Side-chain edits in a minibinder against a Burkholderiales acetyltransferase

The target is an acetyltransferase from Burkholderiales, or possibly one domain of it: MLARHTLIDYDREMALVAVYKERAPARDGEFSEAEHMIGVSRYIANPDLTSCEFSLVVDDKFNGQGLGSRLMLSIMDVARHKGLSEIDGLALVNNASILKLIKNLGFQIQTCAEGPDFKLCRKTL

The starting design is a 78-residue minibinder: DLVLRLLRKAAKKSGLDADIRRKKNESGRNVYVVRIRIEDDIDVFLEAAKRLFFQVWDELPEEERKSANFVFEYEKRR

Computed backbone of the complex, before any changes:
């Protein structure tokens, strides 16, 4: 089974996936392609179709290059175009780089009812 | 398939080298995977993906908008 970039099964999802492909020799002299994820931003619209939940992953090797901000701004533009009015997400309290990025994008950072390990990040679109 | 046709039309109009596929997720809903092959940096990919999405979204009837899932993949070749 080869590596895939198929989205996990969620309804009302939008994802921007940045990958880097390399060709690698496979057994029996054929080539296979190896994919290295650089970063992913996505949102999943809530059933009320007025808000969505984001997620963001950036490979550590590309951290600090502005990739996360660019990925987030892009999905926010898409969500806004679809008529969504709010985007929110959960971030680990100890993930200072993501929290700083999200705060710089104008999100409000709040305590989270789901526990002390997370912050709720919320922004009107 | 209207979404596939619109995606391919928009990519051709924009001169993009894109591999566009329709897949089903585990819930049985359509997922449209648009792999854009660009030799430039990721900013060019992000702008191209947004432009494609906006062009297609604006032409989709409401029922298609509610159930369509989109994945845009950046493929850099060297």
């Amino acid at each position: 089974m080869l590596a895939r970039h198929t989205l996990i099964d969620y309804d009302r999802e939008m994802a921007l996936v940045a990958v880097y492909k390399e060709r690698a020799p496979a057994r029996d002299g054929e080539f296979s392609e190896a994919e290295h994820m650089i970063g992913v931003s996505r949102y999943i619209a809530n059933p009320d179709l007025t808000s969505c939940e984001f997620s963001l992953v950036v490979d550590d090797k590309f951290n600090g290059q502005g990739l996360g901000s660019r990925l987030m701004l892009s999905i926010m533009d898409v969500a806004r175009h679809k008529g969504l009015s709010e985007i929110d997400g959960l971030a680990l309290v100890n993930n200072a780089s993501i929290l700083k990025l999200i705060k710089n994008l104008g999100f409000q950072i709040q305590t989270c009812a789901e526990g002390p390990d997370f912050k709720l990040c919320r922004k009107t679109l | 398939d209207l979404v596939l046709r619109l995606l391919r039309k928009a990519a051709k109009k924009s001169g993009l080298d894109a591999d566009i596929r329709r897949k089903k997720n585990e819930s049985g809903r359509n997922v449209y995977v648009v792999r854009i092959r660009i030799e430039d940096d990721i900013d060019v990919f992000l702008e191209a993906a947004k432009r494609l999405f906006f062009q297609v979204w604006d032409e989709l009837p409401e029922e298609e908008r509610k159930s369509a899932n989109f994945v845009f993949e950046y493929e850099k070749r060297r």

The site spans a strand and a helix of the target. The binder's third strand pairs through backbone hydrogen bonds with the target strand from Glu13 to Val19. The binder's second helix lies along the target helix bearing Leu67, Arg70, Ser74, Asp77, Val78, His81 and Lys82. Nothing here has been measured: all structures and effects on binding are computed.

The first candidate carries V71I, on the binder's third strand, where Val71 rests against target Val17. Its rank is essentially unchanged, and the edit is not kept. Ile71 meets target Ala15 instead, apparently trading one small hydrophobic contact for another.

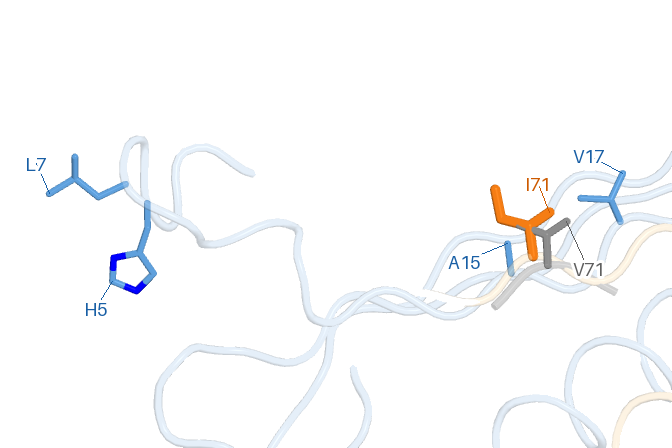
V71I near target Ala15 and Val17, with the old side chain gray, the new one orange and target residues blue. Only one of the repeated predictions is pictured each time, with dashes for its possible hydrogen bonds; the description keeps to bonds found in a majority of the models.

In R35E/I42M, the original Arg35, on the binder's second strand, forms a salt bridge with target Glu35 but lies near the positive target Lys21. Ile42, on the second helix, touches target Leu67. The candidate scores below the starting design and is dropped. The new glutamate pairs with target Lys21, and Met42 reaches target Ala18 as well as Leu67. These contacts look reasonable and do not explain the loss.

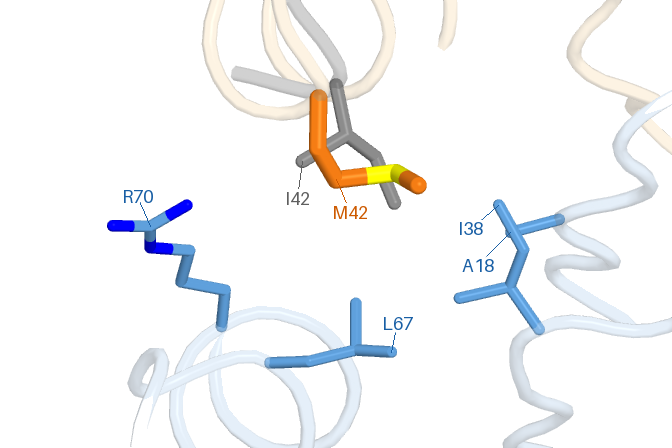
I42M with target Ala18, Ile38, Leu67 and Arg70.

F54W/Y74E alters both halves of the interface. Binder Phe54 lies against Val78 and His81 of the target helix, while binder Tyr74 pairs with the backbone of target Val17 and Val19 and covers Ala18. The pair is computed to be strongly unfavorable and is discarded. No reliable complex is predicted. Tryptophan may be too bulky, or glutamate may bring an unpaired charge to a nonpolar surface.

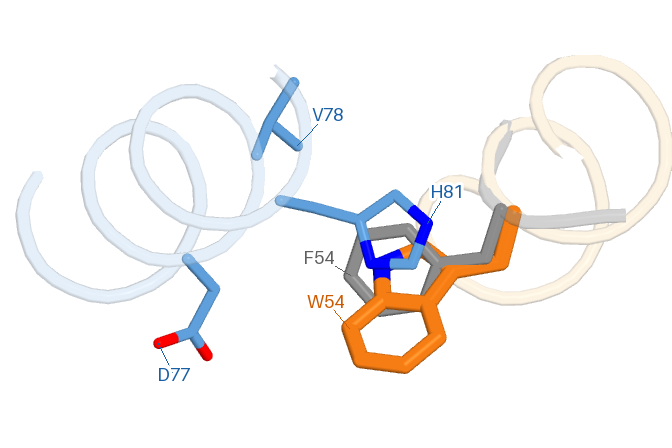
F54W, laid onto the earlier design's pose, with target Asp77, Val78 and His81.

S67T changes a serine in the binder's third helix that has no lasting contact with the target. The candidate scores level with the starting design and is set aside. Thr67 also stays clear of the target, which probably explains the indifference.

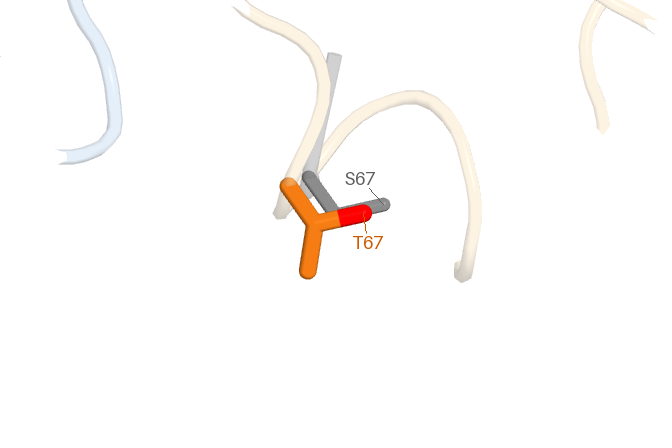
S67T, with no target residue near enough to draw.

L46A shortens a leucine on the binder's second helix that leans against target Arg70. This candidate is predicted to bind far more weakly and is rejected. The model no longer places the binder with confidence. Leucine can cover the hydrocarbon stem of an arginine and fill space between helices, so alanine probably leaves a gap at the interface or in the binder's own packing.

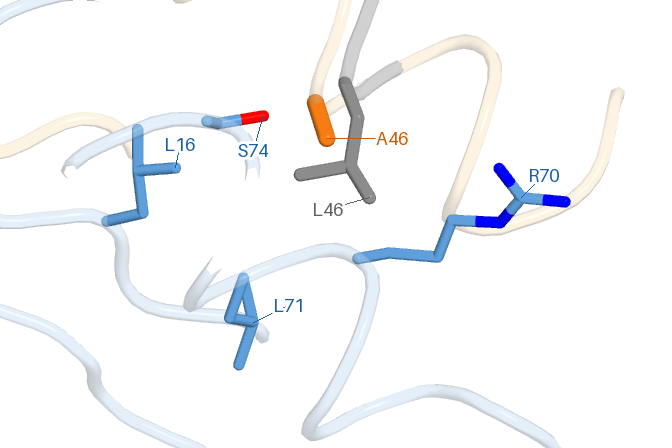
L46A with target Leu16, Arg70, Leu71 and Ser74.

K23M/R35F replaces binder Lys23, on the first strand and away from the target, and binder Arg35, the partner of target Glu35. The rank hardly moves, and neither edit is retained. Neither new side chain holds a contact with the target. The salt bridge thus seems dispensable, perhaps because repulsion from target Lys21 offsets it.

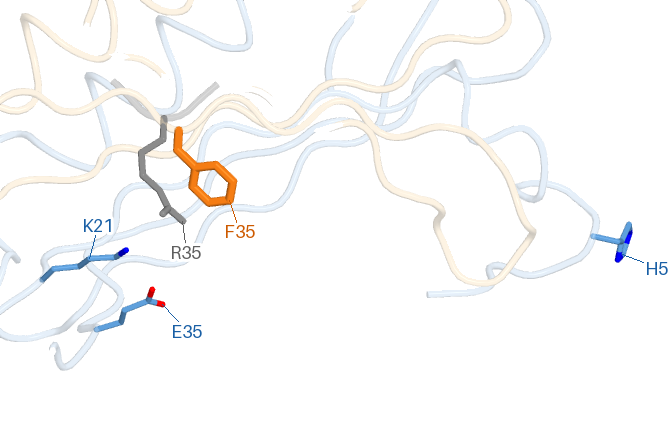
R35F with target His5, Lys21 and Glu35.

F54Q/F72L exchanges two binder phenylalanines. Phe54 meets target Val78 and His81, and Phe72, in the paired strand, lies over target Met14 and Leu16. The candidate ranks far worse and is abandoned. Its placement on the target is uncertain. Polar glutamine and smaller leucine could each leave hydrophobic surface uncovered. Both candidates lacking Phe54 fare badly, though each carries another edit that could be responsible.

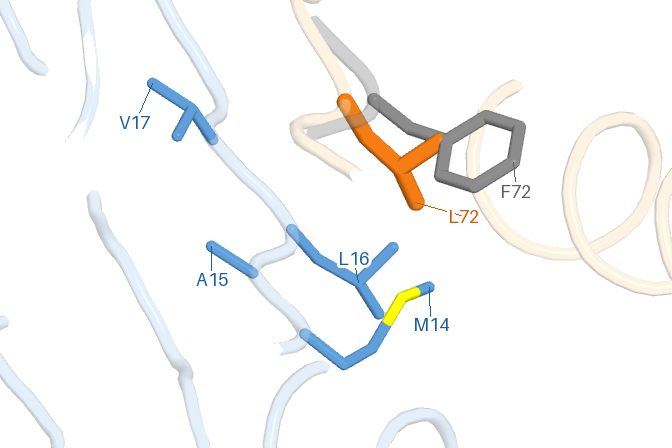
F72L, laid onto the earlier design's pose, with target Met14, Ala15, Leu16 and Val17.

In K50Y/A68G, the original Lys50 of the binder's second helix touches target Ser74 and forms a salt bridge with Asp77. Binder Ala68, in a loop, only grazes target Glu13. The edits are computed to be unfavorable and are not kept. There is no dependable pose to inspect. Tyrosine gives up the charge pair and glycine may loosen the approach to the paired strand, so either could be the cause.

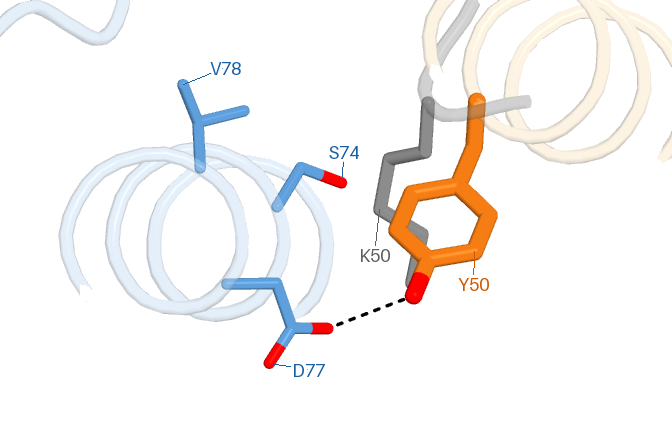
K50Y with target Ser74, Asp77 and Val78.

F53L/Y74F trims two aromatic residues of the binder. Phe53, on the second helix, touches target Val78 and Lys82, and Tyr74 covers target Ala18. The candidate scores above the starting design and becomes the best design so far. Leu53 sits between target Met14 and Val78, and binder Trp57 now reaches Val78 too. Phe74 keeps the strand pairing and the Ala18 contact. Leucine may let the helix settle better, and losing a hydroxyl may suit the nonpolar strand, but the two effects cannot be separated.

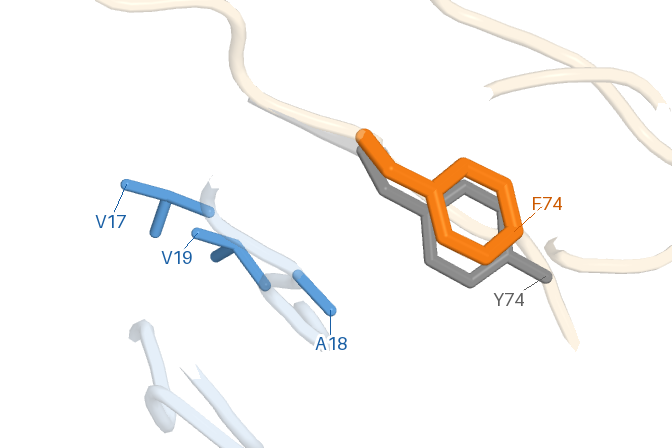
Y74F with target Val17, Ala18 and Val19.

V71I is tried on this new background, where binder Val71 touches target Ala15. It is computed to be neutral, and valine stays. Ile71 makes the same contact, suggesting that either β-branched side chain suffices.

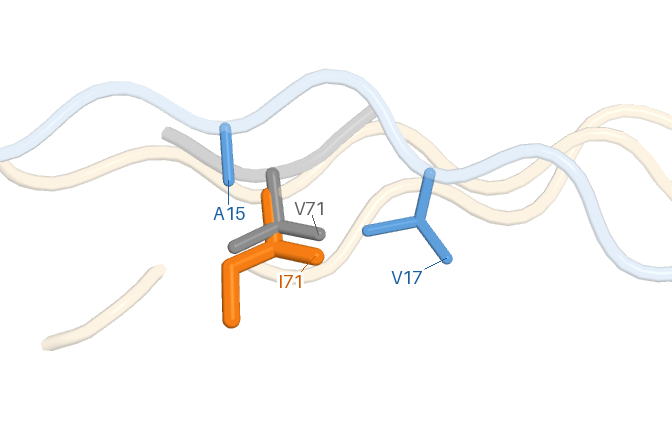
V71I with target Ala15 and Val17.

S67N replaces binder Ser67, which now brushes target Asp11. The candidate ranks about the same and is not adopted. Asn67 forms a hydrogen bond with target Arg12, but such a bond at the edge of an interface may do little more than replace one to water.

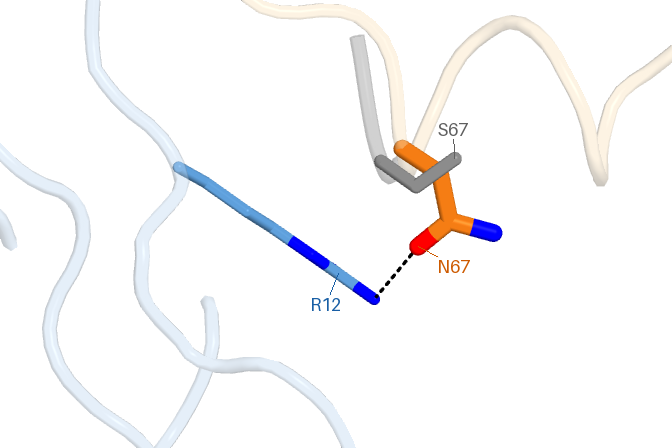
S67N with target Arg12.

R29N removes an arginine on the binder's second strand that lies against target Asp11 and forms a salt bridge with it. Predicted binding is much as before, and the arginine stays. Asn29 only skims target Ile8 and Asp11. This charge pair, probably exposed to solvent, seems to contribute little.

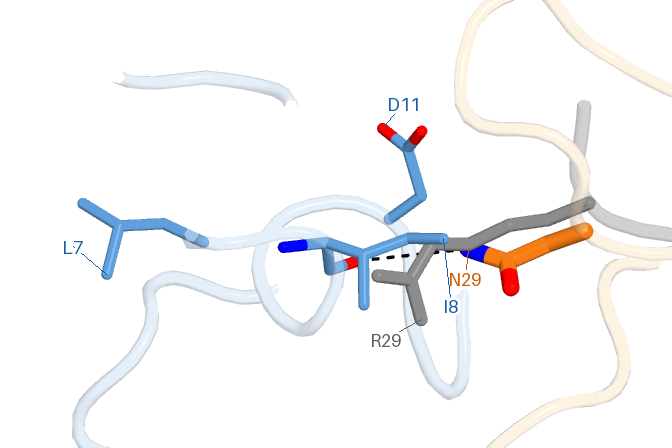
R29N with target Leu7, Ile8 and Asp11.

R65Y sits in the binder's third helix, where the backbone of Arg65 forms a hydrogen bond with target Lys82. The candidate is predicted to bind more tightly and becomes the best design so far. Tyr65 keeps that bond and also lies against the lysine. A ring is a good partner for lysine's hydrocarbon stem, and the edit removes a positive charge from beside another, so both effects may help.

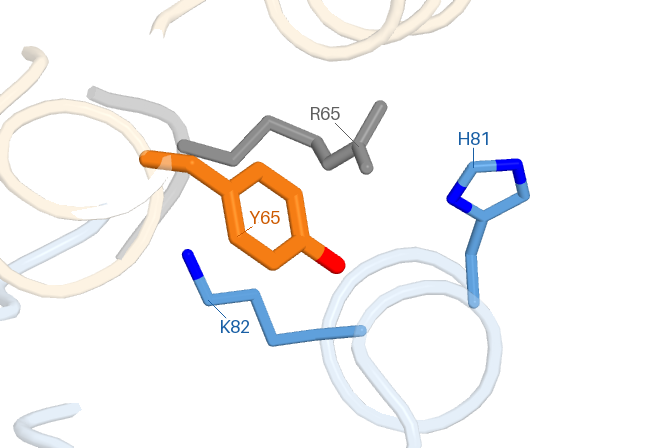
R65Y with target His81 and Lys82.

L52V/S67T joins an edit at Leu52, on the binder's second helix but out of contact with the target, to one at binder Ser67, which now lightly touches target Arg12. Together they rank better, and both are carried forward. Val52 remains off the interface, while Thr67 forms a backbone hydrogen bond with the backbone of target Arg12. Binder Phe70 also regains a contact with target Met14 that was lost with R65Y. Since S67T alone was neutral on the starting design, the gain may depend on Val52 or on the intervening edits.

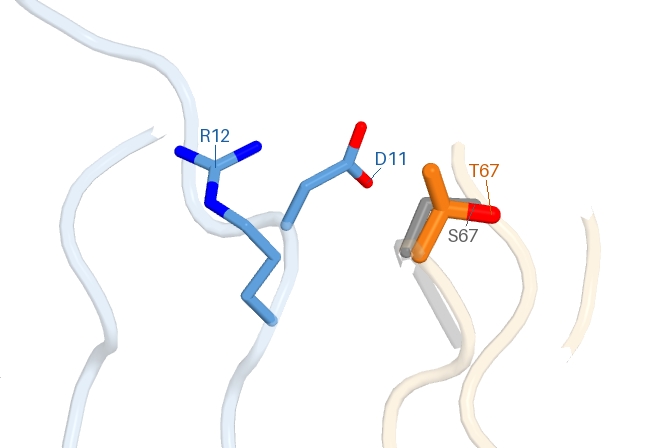
S67T with target Asp11 and Arg12.

K76F lies toward the end of the binder's third strand, where Lys76 makes only glancing contact with target Val19. The edit is computed to be favorable and joins the best design so far. Phe76 lies against target Tyr20 and Ile38, and its backbone pairs with Val19 and Lys21. Binder Phe74 meanwhile shifts from target Ala18 to Leu16. The ring probably finds a hydrophobic patch that suits lysine poorly, steadying a longer stretch of shared sheet.

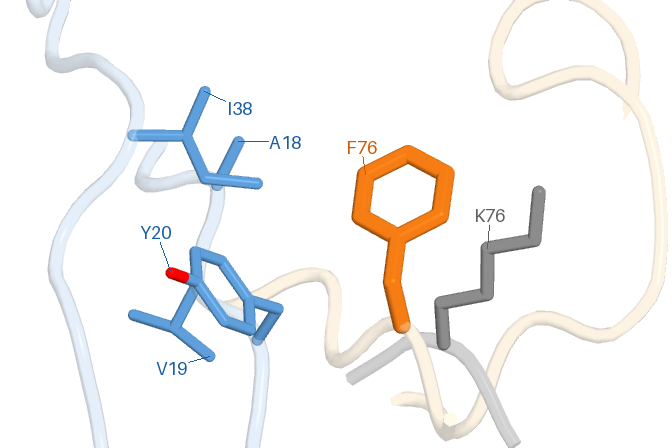
K76F with target Ala18, Val19, Tyr20 and Ile38.

K66R/R78N changes binder Lys66, in the third helix and touching target Leu49, and the binder's terminal Arg78, which rests on target Tyr20. The candidate scores on a par with the best design so far and is not kept. Arg66 retains the Leu49 contact and adds a hydrogen bond to the backbone of target Pro47. Asn78 bonds to target Tyr20 and touches Glu22. These peripheral additions apparently bring no net gain.

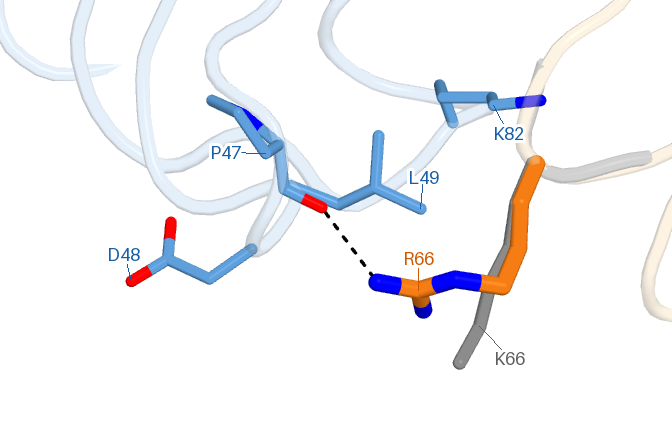
K66R with target Pro47, Asp48, Leu49 and Lys82.

R78N is then made alone, again replacing the arginine beside target Tyr20. It makes no appreciable difference to the rank and is left out. Asn78 repeats its contacts with target Tyr20 and Glu22 and pairs with the backbone of Lys21. The cost of ordering a chain end may cancel what these bonds provide.

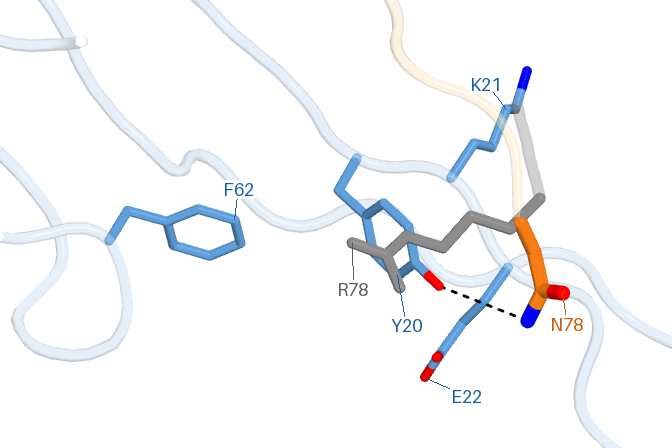
R78N with target Tyr20, Lys21, Glu22 and Phe62.

R51K replaces an arginine on the binder's second helix that makes no persistent contact with the target. The result is computed to be neutral, and Arg51 stays. Lys51 keeps the charge and likewise stays off the interface, so little change is to be expected.

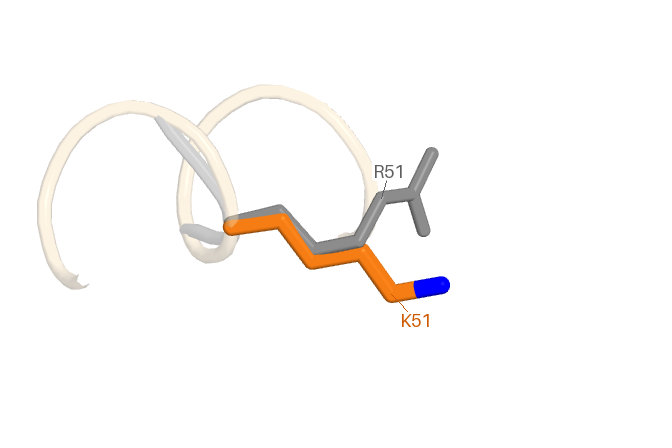
R51K, with no target residue within drawing distance.

The best design overall carries L52V/F53L/R65Y/S67T/Y74F/K76F. It ranks far better than the starting design, and its interface is predicted with confidence: DLVLRLLRKAAKKSGLDADIRRKKNESGRNVYVVRIRIEDDIDVFLEAAKRVLFQVWDELPEEEYKTANFVFEFEFRR

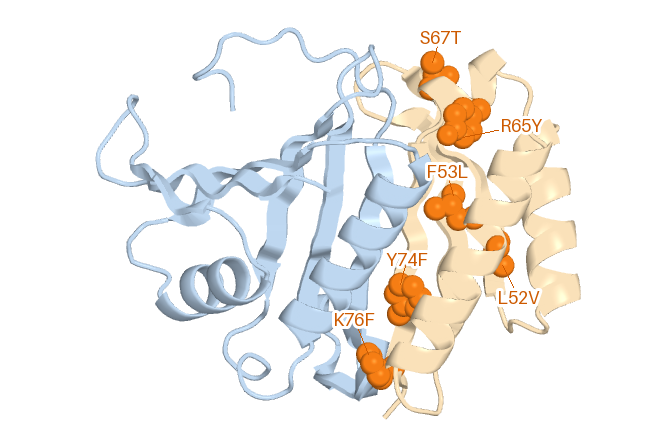
The final complex, with the target pale blue, the binder pale orange and side chains that differ from the start as orange spheres.

For this target, the predictions favor a binder strand that pairs with the backbone from Glu13 to Lys21 and covers the neighboring nonpolar surface with rings. Binder Phe70, Phe72 and Phe74 lie over target Met14 and Leu16, and binder Phe76 lies against target Tyr20 and Ile38. Valine or isoleucine serves equally at binder position 71.

Along the target helix, they favor hydrophobic side chains of fitting size: binder Leu46 against target Arg70 and Ser74, and binder Leu53, Phe54 and Trp57 around target Val78. Binder Lys50 supplies a counter-charge for target Asp77, and binder Tyr65 suits target Lys82 better than arginine does. Single edits support Leu46, Tyr65 and Phe76; the evidence for the other helix and ring positions comes from paired edits or from contacts alone.

The clearest thing to avoid is shrinking binder Leu46 to alanine. Replacing binder Lys50, Phe54 or Phe72, putting a charge at position 74, or combining R35E with I42M also carries a predicted risk, though the blame within each pair is unresolved. Salt bridges and added hydrogen bonds at the rim, at binder positions 29, 35, 66 and 78, appear to matter little. The predictions chiefly favor well-fitted nonpolar packing alongside continuous backbone pairing.